# Reviewing a helical minibinder against 6-carboxy-5,6,7,8-tetrahydropterin synthase

The target is an alphaproteobacterial 6-carboxy-5,6,7,8-tetrahydropterin synthase, possibly one domain of it: MRIVKSMNFDAAHFLDHDPNARPYARLHGHSFVLEVTIEGDPHSETGWVVDFGDVDEALGELHNILDHRLLNEIEGLERPTLENICQWVGQKLKGRFPGLAQVRVSRPSNGESCIYDL

The starting design is a 93-residue minibinder: GRWTREELIAALMALFEEYLEAEGDPERVREIRRRMAAVLDESRDDFEEFFREAEGGEARRFFVLFLILAANPDDPPNPDDFDSIRRIVDLLR

Predicted complex (target, then binder):
Amino acid sequence: MRIVKSMNFDAAHFLDHDPNARPYARLHGHSFVLEVTIEGDPHSETGWVVDFGDVDEALGELHNILDHRLLNEIEGLERPTLENICQWVGQKLKGRFPGLAQVRVSRPSNGESCIYDL
Amino acid sequence: GRWTREELIAALMALFEEYLEAEGDPERVREIRRRMAAVLDESRDDFEEFFREAEGGEARRFFVLFLILAANPDDPPNPDDFDSIRRIVDLLR
């Protein structure tokens, strides 16, 4: 059984590693969707895989770190590709949810997503 | 470039103040965000230069907040934006 919870955040970023970086790596903002998937068997007494309230609390903590920030200034996100954001989220959450199976980060306005399977 | 630092900062601050005044009026917020996007487009090279020169978290956050607001101006406004703008406007007055 898999359950899914998502949250949105807005942030700015750049991917400039070189003074001659391409124009598309220039500083700009995006809206993001973060989606986490947790897999497990429903508990016999509660009927749920995990309490969504615990997932909301964890996502709320990540929201406080990510939202309205320049991602490049966050420890571990100095190069904030979708791939790196996914891995950073996975590292933050893997010790809290043994059943964490997937992290997805999307830029919906660009039709772009990264999927990290754990 | 075409924009001095002082001219750009004044334009950004005026738009932030209009944004705060538009709380509760989503059509006006959308128009203000389109104007922010237009200002960013017109001032892109100057904006990026002044961002690179900015030191300290508050100066950089001022430019970051504008980039977030100028993005996708037709999307629904984020309610958290009002508190973020209010805080930075209060600090810079």
């Amino acid at each position: 059984m898999r359950i899914v919870k998502s949250m949105n955040f807005d942030a700015a970023h750049f991917l400039d590693h070189d003074p001659n970086a391409r124009p598309y790596a220039r500083l700009h903002g995006h809206s993001f969707v973060l989606e986490v998937t947790i897999e497990g068997d429903p508990h016999s007494e509660t009927g749920w895989v995990v309490d969504f309230g615990d997932v909301d609390e964890a996502l709320g903590e990540l929201h406080n770190i990510l939202d309205h920030r320049l991602l490049n200034e966050i420890e571990g996100l100095e190069r904030p590709t979708l791939e790196n954001i996914c891995q950073w989220v996975g590292q933050k959450l893997k010790g809290r949810f043994p059943g964490l199976a997937q992290v997805r980060v999307s830029r919906p306005s660009n039709g772009e997503s990264c999927i990290y399977d754990l | 470039g075409r924009w001095t630092r002082e001219e750009l900062i004044a334009a950004l601050m005026a738009l932030f103040e209009e944004y705060l005044e538009a709380e509760g009026d989503p059509e006006r917020v959308r128009e203000i965000r389109r104007r922010m996007a237009a200002v960013l487009d017109e001032s892109r090279d100057d904006f990026e230069e002044f961002f690179r020169e900015a030191e300290g978290g508050e100066a950089r956050r001022f430019f970051v907040l504008f980039l977030i607001l100028a993005a996708n101006p037709d999307d629904p406004p984020n309610p958290d934006d009002f508190d973020s703008i209010r805080r930075i406007v209060d600090l810079l007055r």

Every structure and every change in binding below was computed by a structure prediction model, scoring each variant's interface; nothing was measured.

## The site on the target

The site mixes charge with greasy patches. The target offers a basic, nonpolar stretch at R26 and L27, with F14 and L70 nearby, and acidic residues at D10, D67 and E73. H68 sits among them, and G29, H30, S31 and S109 complete the surface.

In the starting model, the binder met this surface with helix 2, helix 3, the loop after it and the start of helix 4. On helix 2, D45 and E48 formed salt bridges with target R26, while F51 lay against L27 and L70. On helix 3, L67 and I68 covered nonpolar surface and R60 paired with E73. R61, however, sat near the target's R69, a like charge.

## Helix 2 along R26, and the loop by S109

The first design carried D45V and N72T. D45 formed a salt bridge with target R26, and N72, in the loop after helix 3, hydrogen-bonded to target S109. With D45V and N72T, the predicted affinity of the binder for the target fell sharply. The model did not settle on a reliable placement, so the new contacts cannot be read. Losing the negative charge opposite R26 is a likely contributor, but the two substitutions were not separated. The parent sequence stayed as it was.

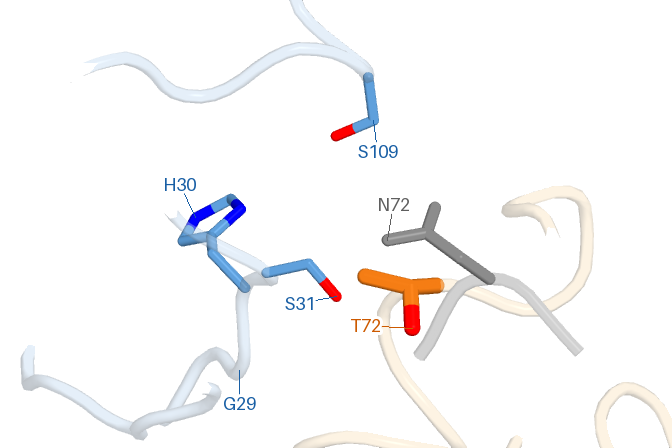
N72T, with the old side chain in gray, the new one in orange and target residues G29, H30, S31 and S109 in blue. Throughout, dashed lines are the polar contacts of just the one model drawn; only those that persist from model to model count as bonds in the text.

The next design paired R44Q with S84V. R44, on helix 2, lay against target R26 and hydrogen-bonded to the backbone of L27; S84, on helix 4, made only slight contact with H68. The R44Q and S84V variant was predicted to bind the target more tightly than the parent sequence. Q44 kept the bond to the L27 backbone, V84 now rested on H68, and F47 gained contact with L27. Removing a positive charge from beside R26 probably helped, though the valine may share the credit. Both substitutions were carried forward.

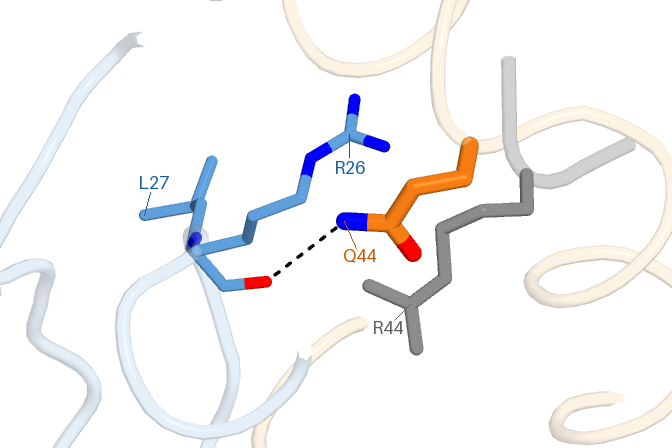
R44Q beside target residues R26 and L27.

E48W and A71T came next. E48 held a salt bridge with target R26 and touched L27; A71, on helix 3, sat against G29. Modelled in complex with the target, this variant was seemingly a weaker binder. W48 covered F14 and L27, and T71 reached H28 and G29 and hydrogen-bonded to the G29 backbone. But Q44 lost its bond to the L27 backbone and D45 its salt bridge with R26. The likely cost was the acid at 48, which an aromatic ring cannot replace opposite an arginine. The parent was kept.

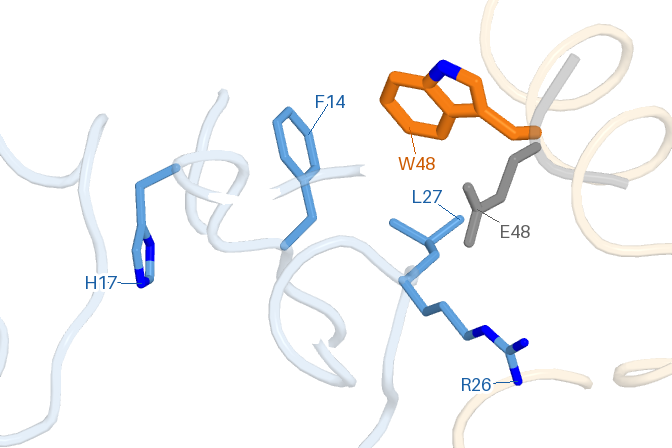
E48W, with target residues F14, H17, R26 and L27.

## The loop by D10 and D67, and helix 2 again

The following design combined N78R with V84A. N78, in the loop before helix 4, hydrogen-bonded to target D10, and V84 rested on H68. N78R with V84A: a better binder, by prediction. R78 formed salt bridges with both D10 and D67, while A84 kept only a light touch on H68. L65 now packed against H68, and N72 hydrogen-bonded to S31. A positive side chain between two acids is the plainest explanation, although V84A was never tried alone. This pair became part of the parent sequence.

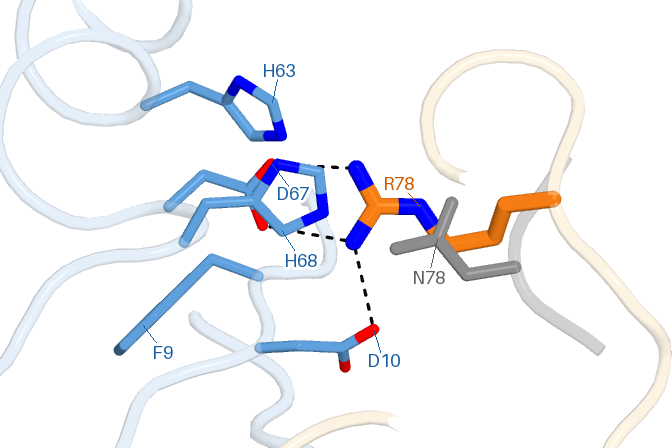
N78R, with target residues F9, D10, H63, D67 and H68.

Q44D and E48Y followed. Q44 hydrogen-bonded to the backbone of target L27, and E48 again paired with R26 and touched L27. With these two substitutions, the predicted affinity for the target dropped a long way. The whole binder shifted. D44 turned to P23 and the backbone of Y24, Y48 kept only L27, and R78 lost its salt bridge with D67. As with the tryptophan, the missing charge at 48 probably hurt, but Q44D may have added to the damage. The parent was unchanged.

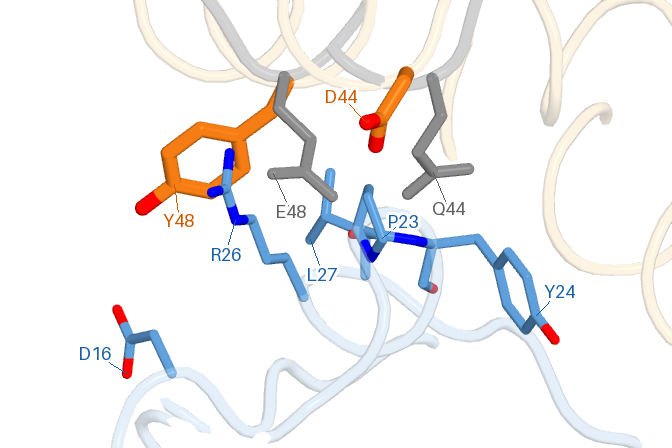
Q44D and E48Y, with target residues D16, P23, Y24, R26 and L27.

## Helix 3 over L27 and H68

The next design held R61Q and L67A, both on helix 3. R61 sat near target R69, and L67 packed on A12 and L27. The R61Q and L67A variant was predicted to bind more tightly than the parent sequence. Q61 hydrogen-bonded to the backbone of H68, and A67 kept L27 but lost A12. Around them, F51 reached F14, and E48 exchanged its salt bridge for contact with R26 and a hydrogen bond to the L27 backbone. Relief of the like charges at R61 and R69 is a reasonable inference; the share due to L67A is unknown. Both substitutions were kept.

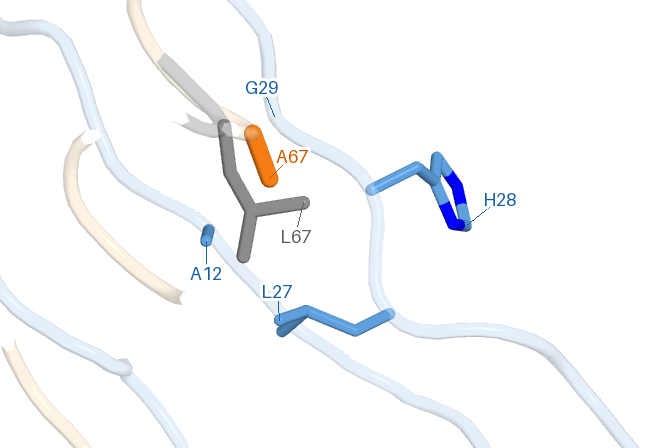
L67A, with target residues A12, L27, H28 and G29.

E48F and F63M were then tried together. E48 lay on target R26 and hydrogen-bonded to the L27 backbone; F63, on helix 3, only grazed L27. The resulting complex was modelled as seemingly weaker. F48 covered F14, R26 and L27, yet the hydrogen bond was gone, and Q61 lost its own bond to the H68 backbone. M63 grazed L27 much as before. More nonpolar contact apparently did not make up for the lost acid. The parent stood.

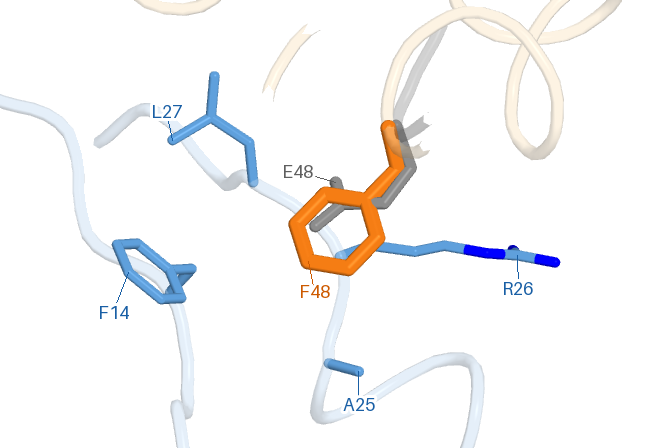
E48F, with target residues F14, A25, R26 and L27.

F51Y and A67T made up the next design. F51 packed on target F14, L27 and L70, while A67 touched L27. F51Y with A67T: no real change in predicted binding. Y51 kept only L27, T67 touched L27 and H28, and R60 lost its salt bridge with E73. Those losses would suggest a drop, so the contacts do not explain the result. The parent was retained.

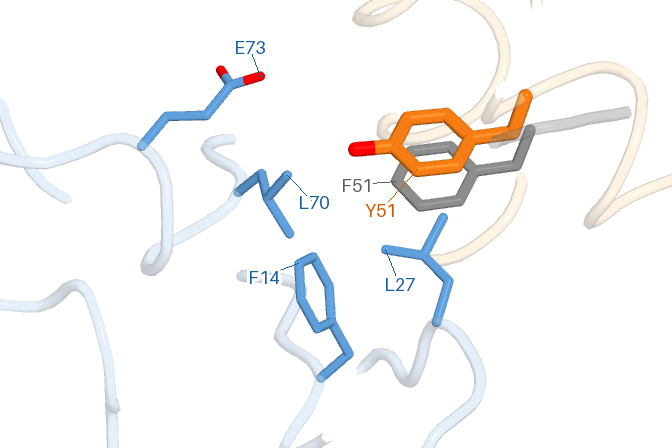
F51Y, with target residues F14, L27, L70 and E73.

## The acidic edge at E73 and D67

R60H and D80S came next. R60 formed a salt bridge with target E73, and D80, on helix 4, sat near D67, a like charge. With R60H and D80S, the predicted affinity of the binder for the target fell. H60 and S80 hydrogen-bonded to E73 and D67, and R52 gained a bond to the A25 backbone, but Q61 lost its bond to the H68 backbone. Histidine, often neutral, is probably a poorer match for E73 than arginine. The parent carried on.

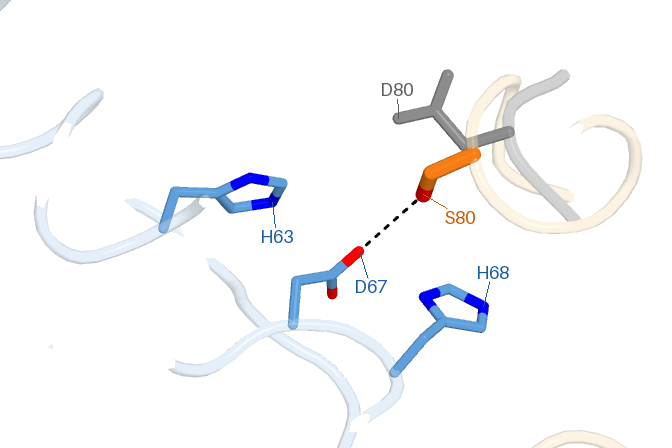
D80S, with target residues H63, D67 and H68.

The next design had V64I and A84V. V64, on helix 3, packed on target L70, and A84 lay on H68. This variant was predicted to bind the target far less tightly than the parent sequence. I64 still met L70 and V84 still met H68, but L65 lost contact with H68. The listed contacts explain little of so large a fall; added bulk in a fitted spot is one possibility. Neither substitution was kept.

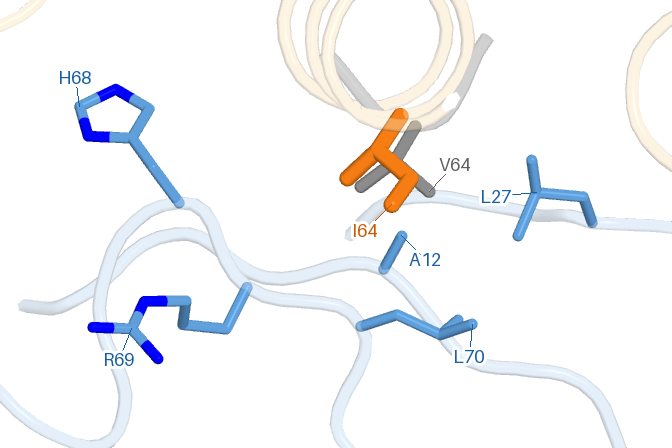
V64I, with target residues A12, L27, H68, R69 and L70.

F51H was then paired with R78Q. F51 packed on target F14, L27 and L70, and R78 bridged D10 and D67. In the model, the variant was seemingly a much weaker binder. H51 kept only L27, Q78 had no lasting contact with the target, and A67 came away from L27, although E48 regained its salt bridge with R26. Losing the positive charge between two acids probably mattered, as did the lost aromatic contact. The parent was unchanged.

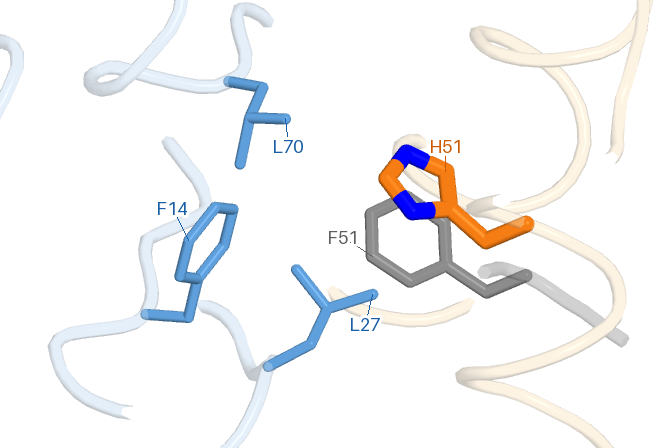
F51H, with target residues F14, L27 and L70.

R60Y and A84L followed. R60 formed its salt bridge with target E73, and A84 packed on H68. R60Y with A84L: a much worse binder, by prediction. Y60 both packed on and hydrogen-bonded to E73, and L84 stayed on H68, while L65 lost H68. Tyrosine lacks the positive charge that suits E73, though the larger residue at 84 may also have contributed. The parent stayed in place.

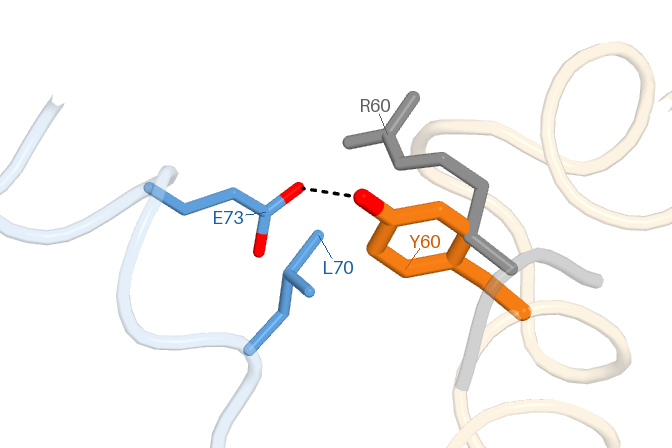
R60Y, with target residues L70 and E73.

## Helix 2 from Q44 to R52

Q44L and F63I came together in the next design. By now Q44 had only light contact with target R26, and F63 only grazed L27. With this pair, the predicted affinity fell heavily. L44 lay on R26, and E48 regained its salt bridge there. Even so, F51 lost F14, Q61 lost the H68 backbone, and L65 lost H68. A nonpolar side chain is probably a poor neighbor for a charged arginine. The parent was kept.

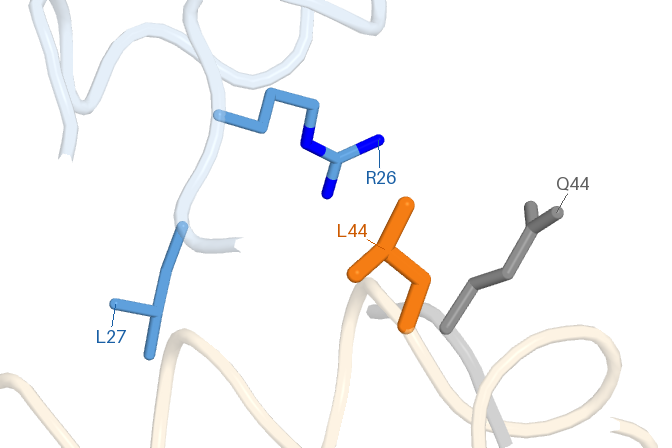
Q44L, with target residues R26 and L27.

The next pair was E48D and D81S. E48 lay on target R26 and hydrogen-bonded to the L27 backbone; D81, on helix 4, hydrogen-bonded to H68 but sat near D10, a like charge. The variant was predicted to bind less tightly than the parent sequence. D48 and S81 kept the same favorable contacts, while N72 moved from S31 to S109. The contacts do not account for the decline, though the shorter acid may fit less well. The parent remained.

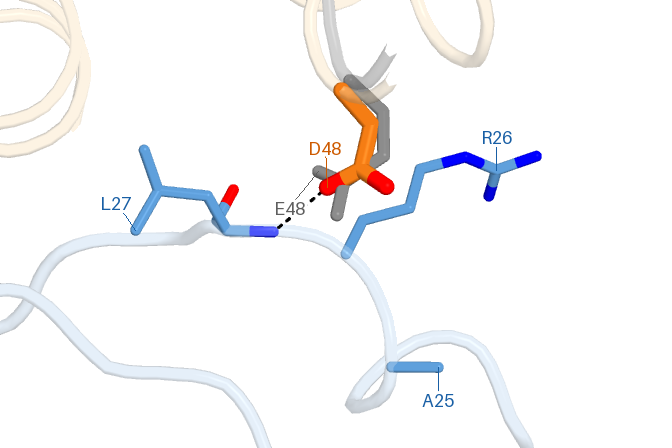
E48D, with target residues A25, R26 and L27.

D45V returned, this time with R52E. D45 formed its salt bridge with target R26, and R52, also on helix 2, packed on F14. The modelled complex was seemingly far weaker. V45 only skimmed P23 and Y24, and E52 found no stable partner. E48 also lost its bond to the L27 backbone. As in the first design, loss of the acid facing R26 is a likely cause, but R52E clouds the reading. Neither change was adopted.

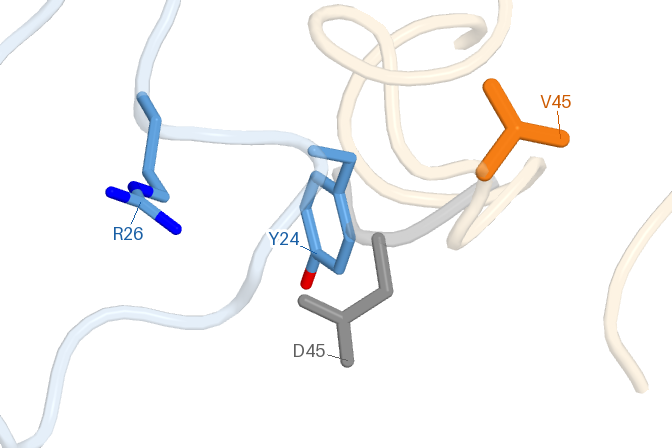
D45V, with target residues Y24 and R26.

## The nonpolar face of helix 3

F47A and I68L were next. F47, on helix 2, lightly touched target L27, while I68 packed on D10, A11, A12 and H68. F47A with I68L: a far worse binder, by prediction. A47 touched nothing steadily and L68 lost A12. Contacts from V64 to L70, L65 to H68 and N72 to S31 also went. Lost nonpolar contact is the likely reason, but the two changes cannot be told apart. The parent held.

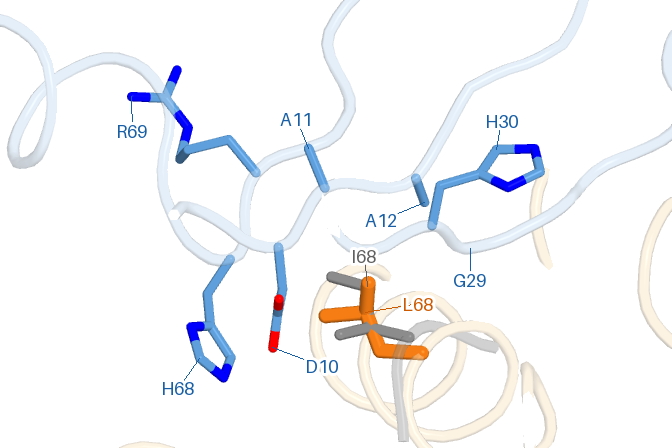
I68L, with target residues D10, A11, A12, G29, H30, H68 and R69.

Another design joined F63W to V64T. F63 grazed target L27, and V64 packed on L70. With these substitutions, the predicted affinity of the binder fell. W63 still only grazed L27, T64 still met L70, and F47 gained L27, but L65 lost H68. Threonine's added polarity may suit L70 less well than valine. The parent was retained.

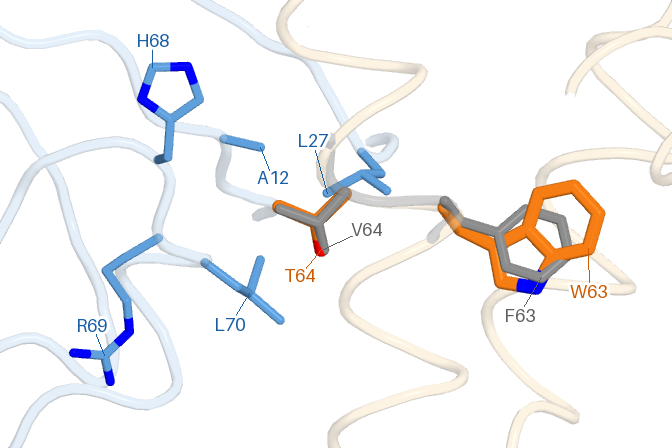
F63W and V64T, with target residues A12, L27, H68, R69 and L70.

L65F and A84V were tried as a pair. Both L65 and A84 packed on target H68. The variant was predicted to bind far less tightly than the parent sequence. F65 remained on H68, while V84 barely reached it. The contacts do not explain so large a loss, though two bigger side chains may crowd the histidine. The parent was unchanged.

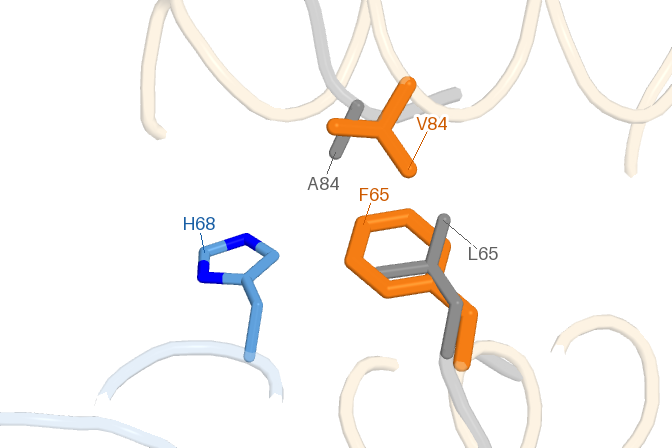
L65F and A84V, with target residue H68.

## The finished sequence

The best design overall carries R44Q, R61Q, L67A, N78R and S84A relative to the start, and its predicted binding is far stronger: GRWTREELIAALMALFEEYLEAEGDPERVREIRRRMAAVLDESQDDFEEFFREAEGGEARQFFVLFAILAANPDDPPRPDDFDAIRRIVDLLR

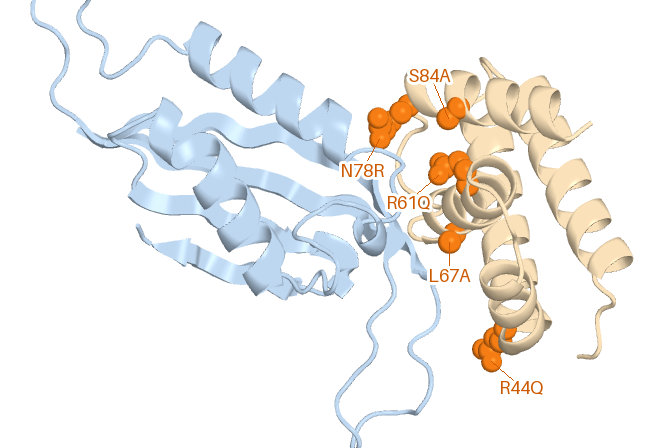
The whole final complex, with the target in pale blue, the binder in pale orange and the side chains that differ from the start as orange spheres.

## What this target wants from a binder

The predictions favor acids facing R26. D45 and E48 both belong here: replacing D45 with valine went with large losses twice, and tryptophan, tyrosine, phenylalanine and even aspartate at 48 all accompanied declines. Position 44 favors a polar, uncharged residue; glutamine did better than arginine, aspartate or leucine, always alongside another change.

Opposite the target's acids, the predictions favor arginine: R78 for D10 and D67, and R60 for E73. The case for R60 is less firm, since its salt bridge disappeared once without a predicted loss. Near R69, neutral Q61 looks preferable to arginine.

The nonpolar contacts need fit as much as grease. V64, L65 and I68 each did worse when changed, though never alone. F51 tolerated tyrosine in one pairing, but histidine came with a large loss. Alanine at 67 is adequate, and threonine may be. At 84, alanine is the safest choice: valine accompanied a gain early on, but in the later parent larger residues came only with large losses.

Above all, avoid trading a charge that faces R26, D10 or D67 for extra nonpolar contact, and avoid placing like charges together. Because every design changed two residues at once, these lessons remain inferences, best checked one substitution at a time.